Designing a minibinder for Immunity protein 53 from Hymenobacter

Target sequence: MSIYVCGFVEISSLDEADWQTEYAWQSCLDIGSLGLGLGAESEILFGATKHPLEWVPVAQGRGLPAYLGALTARASTEAVEGGTAWGFTWITYEEIAQIDWQAYPHAEVDGRTYGWGLLFRLMHTLDNASKHQRLVVWLESF

Starting binder sequence: MRRRRDEAMSDEDKKELREIIREIAEIFEKNYPEYDKEIKKAKNFRKLRKLTKRFFRVAYNQPVQFAALLELIEQ

Predicted complex (target, then binder):
Amino acid sequence: MSIYVCGFVEISSLDEADWQTEYAWQSCLDIGSLGLGLGAESEILFGATKHPLEWVPVAQGRGLPAYLGALTARASTEAVEGGTAWGFTWITYEEIAQIDWQAYPHAEVDGRTYGWGLLFRLMHTLDNASKHQRLVVWLESF
Amino acid sequence: MRRRRDEAMSDEDKKELREIIREIAEIFEKNYPEYDKEIKKAKNFRKLRKLTKRFFRVAYNQPVQFAALLELIEQ
């Protein structure tokens, strides 16, 4: 069974008080492009792993935000209707940026491995441009 | 209410974003043969349809999303 990390980076130009409004969020990257896998990053961020949790995840099980970018909404609706998706959650870049990856001893990663590292570089670059970002994710199996 | 949209992206950040976009496209192109293998391995029609739809969704989303990111560069 192959498990895929699915979801989107979303951006907003609006302050947090307005995040719960229609059109506040724009889908800016389908993270399926990155080929993300289960590992230390997915466990630490969302509790997504094939073994019992060793760490308290930052953002496990938050469900989908009430208002989503259009591509995120379409993809998540299809995932729910398909019946093989789970673990819906989200995390802000502010939360991701607070993670001390070196505090996770057996992970042997610094939160910058391959596709995850590229994802975090993107979000960091967008944060420098004063955009708010979040990662909306779920797992799918086939 | 604080709004962050008024700050312009620096030239260095624009360069970094262009590089990130190139790297994302390269990862996806490298993975295309694996996508084809997974479709061919599907054991039943429901799995085949889901795999095909997922991979086509990712491929169709990329141009729209790169356009959105490139708008930030062009500001």
């Amino acid at each position: 069974m192959s498990i895929y990390v699915c979801g989107f980076v979303e951006i907003s130009s609006l302050d947090e008080a307005d995040w719960q409004t229609e059109y506040a969020w724009q889908s800016c990257l389908d993270i399926g492009s990155l080929g993300l896998g289960l590992g230390a990053e997915s466990e630490i961020l969302f509790g997504a792993t094939k073994h019992p949790l060793e760490w308290v995840p930052v953002a496990q099980g938050r469900g989908l935000p009430a208002y989503l970018g259009a591509l995120t909404a379409r993809a998540s609706t299809e995932a729910v209707e398909g019946g093989t998706a789970w673990g819906f959650t989200w995390i802000t870049y502010e939360e991701i940026a607070q993670i001390d990856w070196q505090a996770y001893p057996h992970a042997e990663v610094d939160g910058r491995t391959y596709g995850w590292g590229l994802l975090f570089r993107l979000m960091h670059t967008l944060d420098n441009a004063s955009k708010h970002q979040r990662l909306v994710v779920w797992l799918e199996s086939f | 209410m604080r709004r962050r949209r008024d700050e312009a992206m620096s030239d260095e950040d624009k360069k970094e974003l262009r590089e990130i976009i190139r790297e994302i496209a390269e990862i996806f192109e490298k993975n295309y043969p694996e996508y084809d293998k997974e479709i061919k391995k599907a054991k039943n029609f429901r799995k085949l349809r889901k795999l095909t739809k997922r991979f086509f969704r990712v491929a169709y989303n990329q141009p729209v999303q790169f356009a959105a990111l490139l708008e930030l560069i062009e500001q």

All structures and outcomes here come from computation, and none has been measured in an experiment.

Candidate 1. The starting binder, our initial working design, receives R4D and E34R. Its loop residue R4 grazes the target around S130 to H132, while E34 in helix 1 has no lasting contact. Are these charge reversals worth making? Result: not for binding, as no change is expected. D4 makes no stable contact and R34 only brushes target Y4, so both probably lie too far out to matter. Neither is kept.

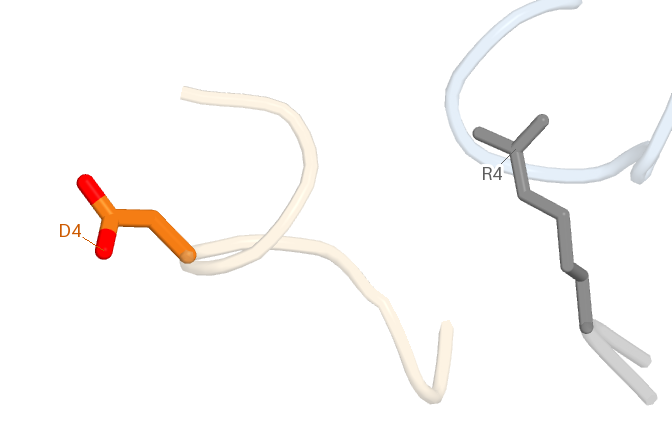
R4D, with the old binder laid onto the new pose, the old side chain gray and the new one orange; target residues, blue in these close-ups, are too distant to appear. These views use one predicted model apiece and draw its polar contacts as dashes; the text follows the consensus of the predictions, so the two can differ.

Candidate 2. Binder F28 in helix 1 lightly touches target S33, and K53 in helix 2 forms a salt bridge with target E78. Do F28L and K53T strengthen or weaken the complex? Result: they are predicted to weaken it and are discarded. L28 rests against S33, while the short, neutral T53 loses E78. The lost bridge or the lost aromatic bulk could contribute, but this pair cannot separate them.

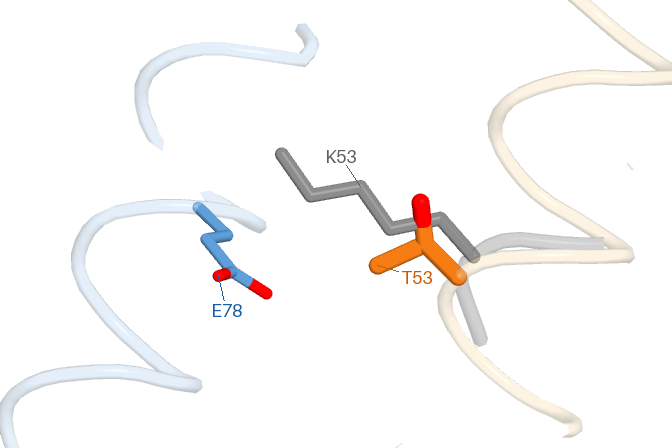
K53T beside target E78.

Candidate 3. Binder R4 skims the target, and L69 in helix 2 sits against target C28 and L126. If we order the R4Y, L69I variant, should it bind better or worse? Result: neither; predicted binding is about the same, so the working design stands. Y4 grazes S130, and I69 keeps C28 but loses L126. Binder L17 gains contact with target T125, which may compensate.

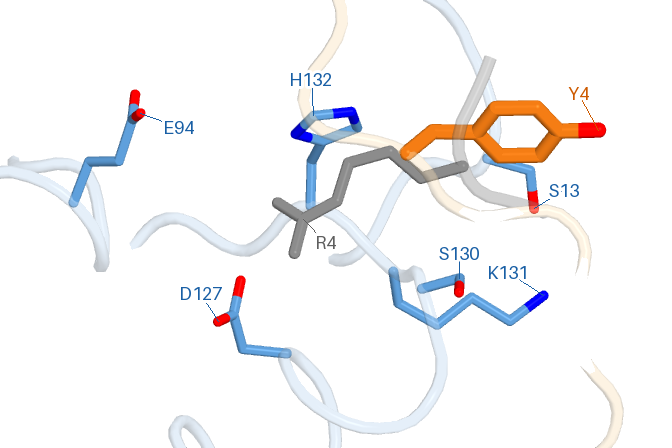
R4Y near target S13, E94, D127 and S130 to H132.

Candidate 4. Binder I24 in helix 1 nestles among target L29, L34 and L118. Should I24M leave binding intact or change it? Result: a change for the worse is predicted, and I24 stays. Methionine meets the same leucines, but elsewhere binder M9 loses target A129, K53 its bridge to E78, and Q62 its hydrogen bond to S33. The longer side chain may shift how the binder sits.

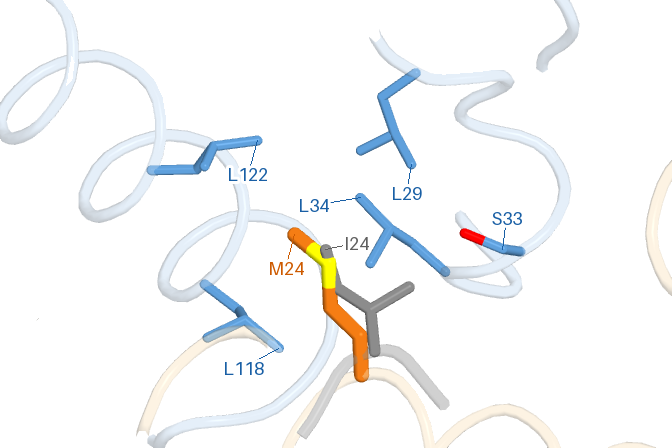
I24M among target L29, S33, L34, L118 and L122.

Candidate 5. Binder R2, in the opening loop, has no regular partner, while R57 in helix 2 pairs with target D30 and leans on A75. With R2K and R57L, is binding tighter, looser or the same? Result: the same, by prediction, and neither is adopted. K2 grazes target E94 and L57 grazes E78. The D30 salt bridge goes, perhaps offset as binder R3 hydrogen-bonds to the backbone of target N128 and R5 pairs with target D15.

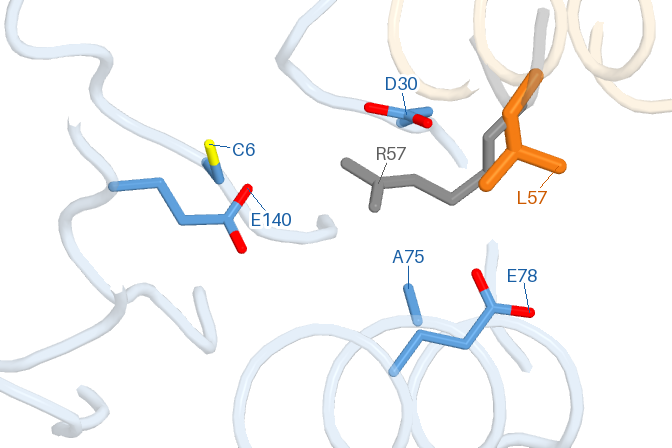
R57L with target C6, D30, A75, E78 and E140.

Candidate 6. Binder D13 in helix 1 lies against target N128 and hydrogen-bonds to it. Is D13S good or bad for binding? Result: neither, according to the model, so D13 remains. Serine only brushes T125 and N128, and binder L69 loses target L126. The hydrogen bond seems dispensable, possibly because water can replace it.

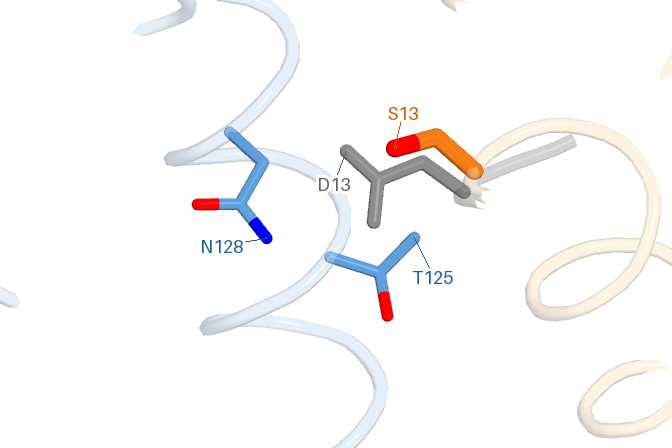
D13S near target T125 and N128.

Candidate 7. Binder I20 in helix 1 contacts target L118, R121 and L122. Q65 in helix 2 touches target C28, L29, D30 and L71, and hydrogen-bonds to the D30 backbone. Are I20P and Q65G worth trying? Result: probably not; predicted binding falls sharply, and both are rejected. The model cannot place the binder reliably. Proline disrupts helices and glycine removes the side chain, so either could be responsible.

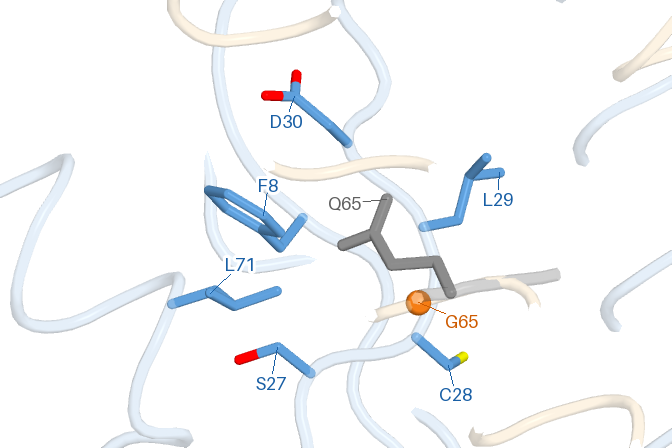
Q65G with target F8, S27 to D30 and L71.

Candidate 8. Binder K53 pairs with target E78, and Q65 lies over target C28 to D30 and L71. Do K53R and Q65H strengthen or weaken the complex? Result: they are predicted to strengthen it, and both enter the working design. R53 has no lasting contact, so the E78 bridge is apparently not essential. H65 keeps glutamine's contacts, including the backbone hydrogen bond, and adds target F8. Binder L51 also gains target Y4, and N61 settles against D30. A flat ring that still hydrogen-bonds plausibly suits this site, though this pair does not isolate its effect.

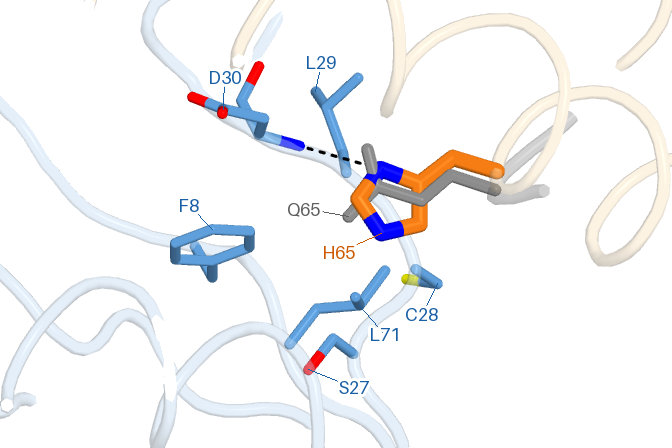
Q65H with target F8, S27 to D30 and L71.

Candidate 9. Binder E23 in helix 1 touches target L118 and forms a salt bridge with R121. Would we expect an E23D variant to bind better or worse? Result: better; predicted binding improves, and D23 is carried forward. Aspartate keeps both partners and adds target T113, although binder N61 loses its packing against D30. The shorter acid may fit more snugly while supplying the same charge.

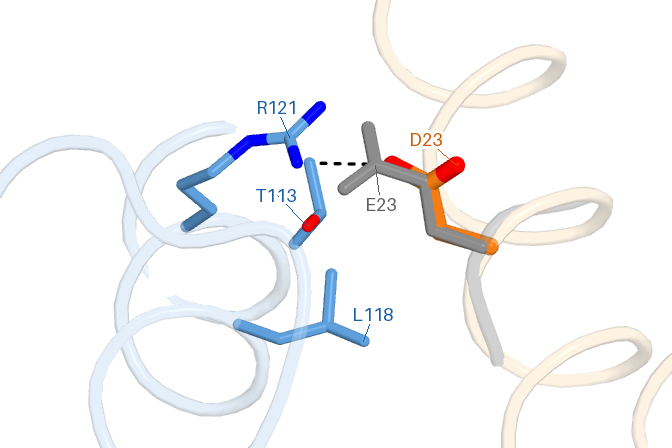
E23D with target T113, L118 and R121.

Candidate 10. Binder R2 now just grazes target N128. Should R2K alone preserve binding or alter it? Result: binding is expected to stay intact, and the working design is unchanged. K2 keeps the positive charge and finds no consistent partner, which suggests that this position contributes little.

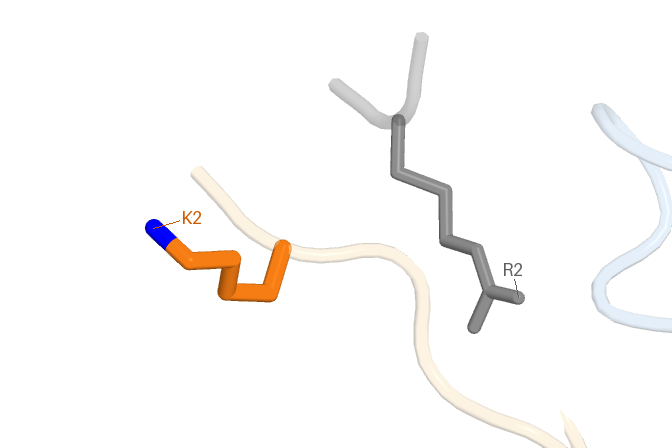
R2K, with the old binder laid onto the new pose and no target residue near enough to draw.

Candidate 11. M1, at the binder's tip, makes glancing contact with target H124. What is the verdict on M1S: tighter, looser or the same? Result: the same in the model, so M1 stays. S1 does not engage the target, and binder K50 loses its hydrogen bond to the target G82 backbone. The tip is probably too loosely held to matter.

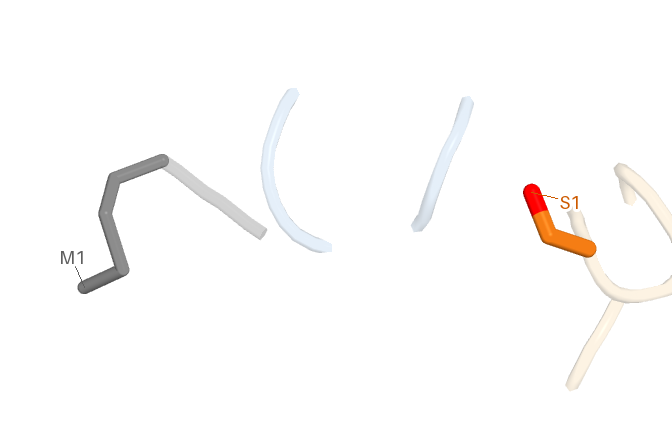
M1S, with the old binder laid onto the new pose and no target residue in range.

Candidate 12. In the working design, binder H65 touches target F8, S27 to D30 and L71, with hydrogen bonds to S27 and the D30 backbone. Is the reversion H65Q good or bad for binding? Result: bad, with a large predicted drop, so H65 is retained. Glutamine keeps the backbone bond but loses F8 and S27. Binder V58 also loses target D30, and L69 loses L122. This single mutation isolates histidine's value, which likely comes from combining ring packing with hydrogen bonding.

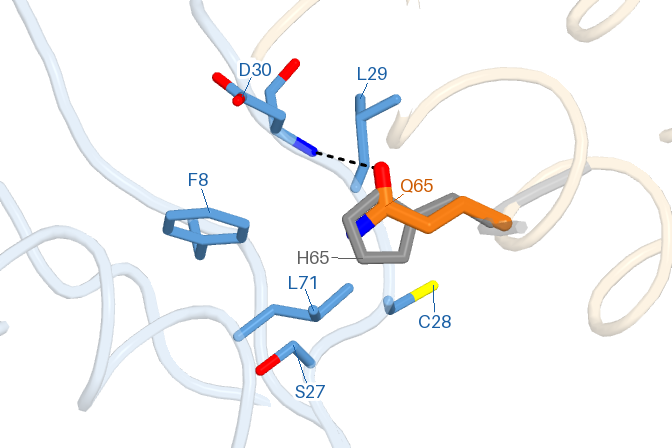
H65Q with target F8, S27 to D30 and L71.

Candidate 13. Binder E16 and D23, both in helix 1, form salt bridges with target R121. E16 also touches T125, and D23 touches T113 and L118. Are E16N and D23V worth making? Result: probably not; a steep loss of binding is predicted, and both are dropped. No reliable bound arrangement emerges. Removing both acids may deprive R121 of its main partners, though neither mutation can be blamed alone.

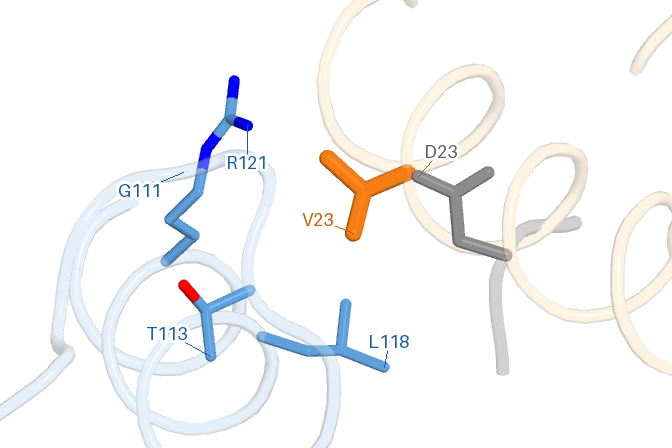
D23V with target G111, T113, L118 and R121.

Candidate 14. Binder E19 in helix 1 has only slight contact with target R121. Does E19D strengthen or weaken the complex? Result: it is predicted to do neither, so E19 remains. D19 likewise skims R121, suggesting that the length of this acid matters little.

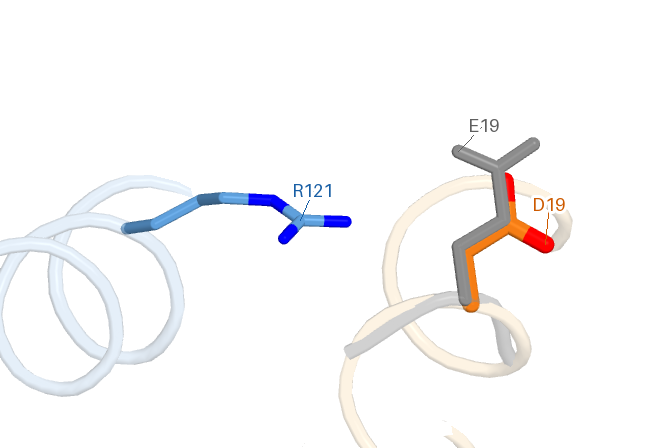
E19D beside target R121.

Candidate 15. Binder R4 now has no stable contact, while K50 in helix 2 touches target F142 and hydrogen-bonds to T84 and the G82 backbone. If we order R4I with K50F, should it bind better or worse? Result: better, by prediction, and both join the working design. I4 stays clear of the target. F50 gives up the hydrogen bonds and lies against Y4, C6, E140 and F142 on the target's strands. Binder L51 and R54 lose F142, while R46 gains a hydrogen bond to the target G83 backbone. Covering this partly aromatic surface with a ring is the likelier source of the gain, although K50F is not tested alone.

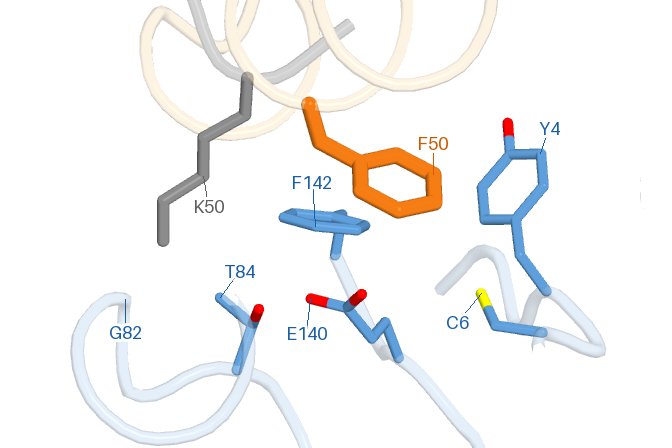
K50F with target Y4, C6, G82, T84, E140 and F142.

Candidate 16. Binder D23 contacts target T113 and L118 and pairs with R121, while N31 in helix 1 brushes target S33 and L34. Should D23S and N31T leave binding intact or change it? Result: they are expected to change it for the worse, and neither is kept. S23 retains only L118, T31 has no lasting contact, and binder E16 loses a salt bridge to target R112. The missing charge at 23 is a plausible cause, though N31T may contribute.

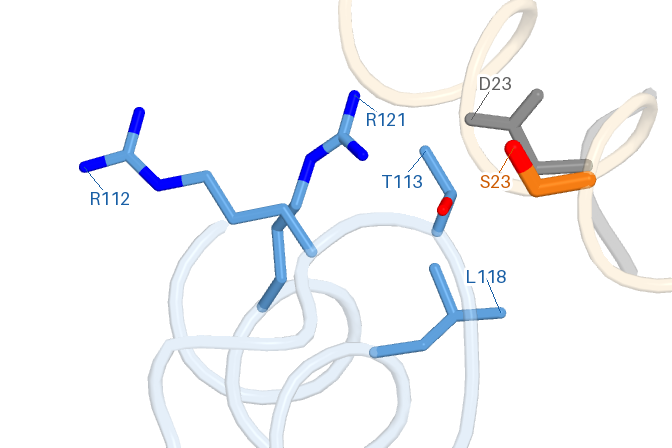
D23S with target R112, T113, L118 and R121.

The best design is candidate 15, which carries R4I, E23D, K50F, K53R and Q65H and is predicted to bind far better than the starting binder.

Final binder sequence: MRRIRDEAMSDEDKKELREIIRDIAEIFEKNYPEYDKEIKKAKNFRKLRFLTRRFFRVAYNQPVHFAALLELIEQ

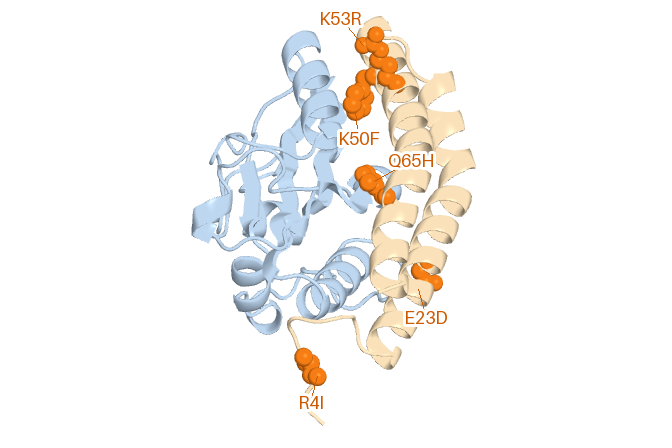
The final complex, with the target pale blue, the binder pale orange and the side chains that differ from the start as orange spheres.

The predictions favor a binder whose helix 1 combines hydrophobic packing with negative charge. Binder I20 and I24 sit against the target's leucine-rich surface, with isoleucine preferred to methionine at 24. Acids at 16 and 23 meet target R121, and aspartate does better than glutamate at 23.

On helix 2, the clearest preference is histidine at 65, reaching target F8 and hydrogen-bonding to S27 and the D30 backbone. Phenylalanine at 50, over target Y4, C6 and F142, also appears favored, with V58 and L69 providing further hydrophobic contact.

Changes at binder positions 1, 2, 4, 13 and 19 seem to matter little. The predictions argue against restoring glutamine at 65, neutralizing the acids that face target R121, or placing proline and glycine in the contacting helices, although the last two warnings rest on paired mutations.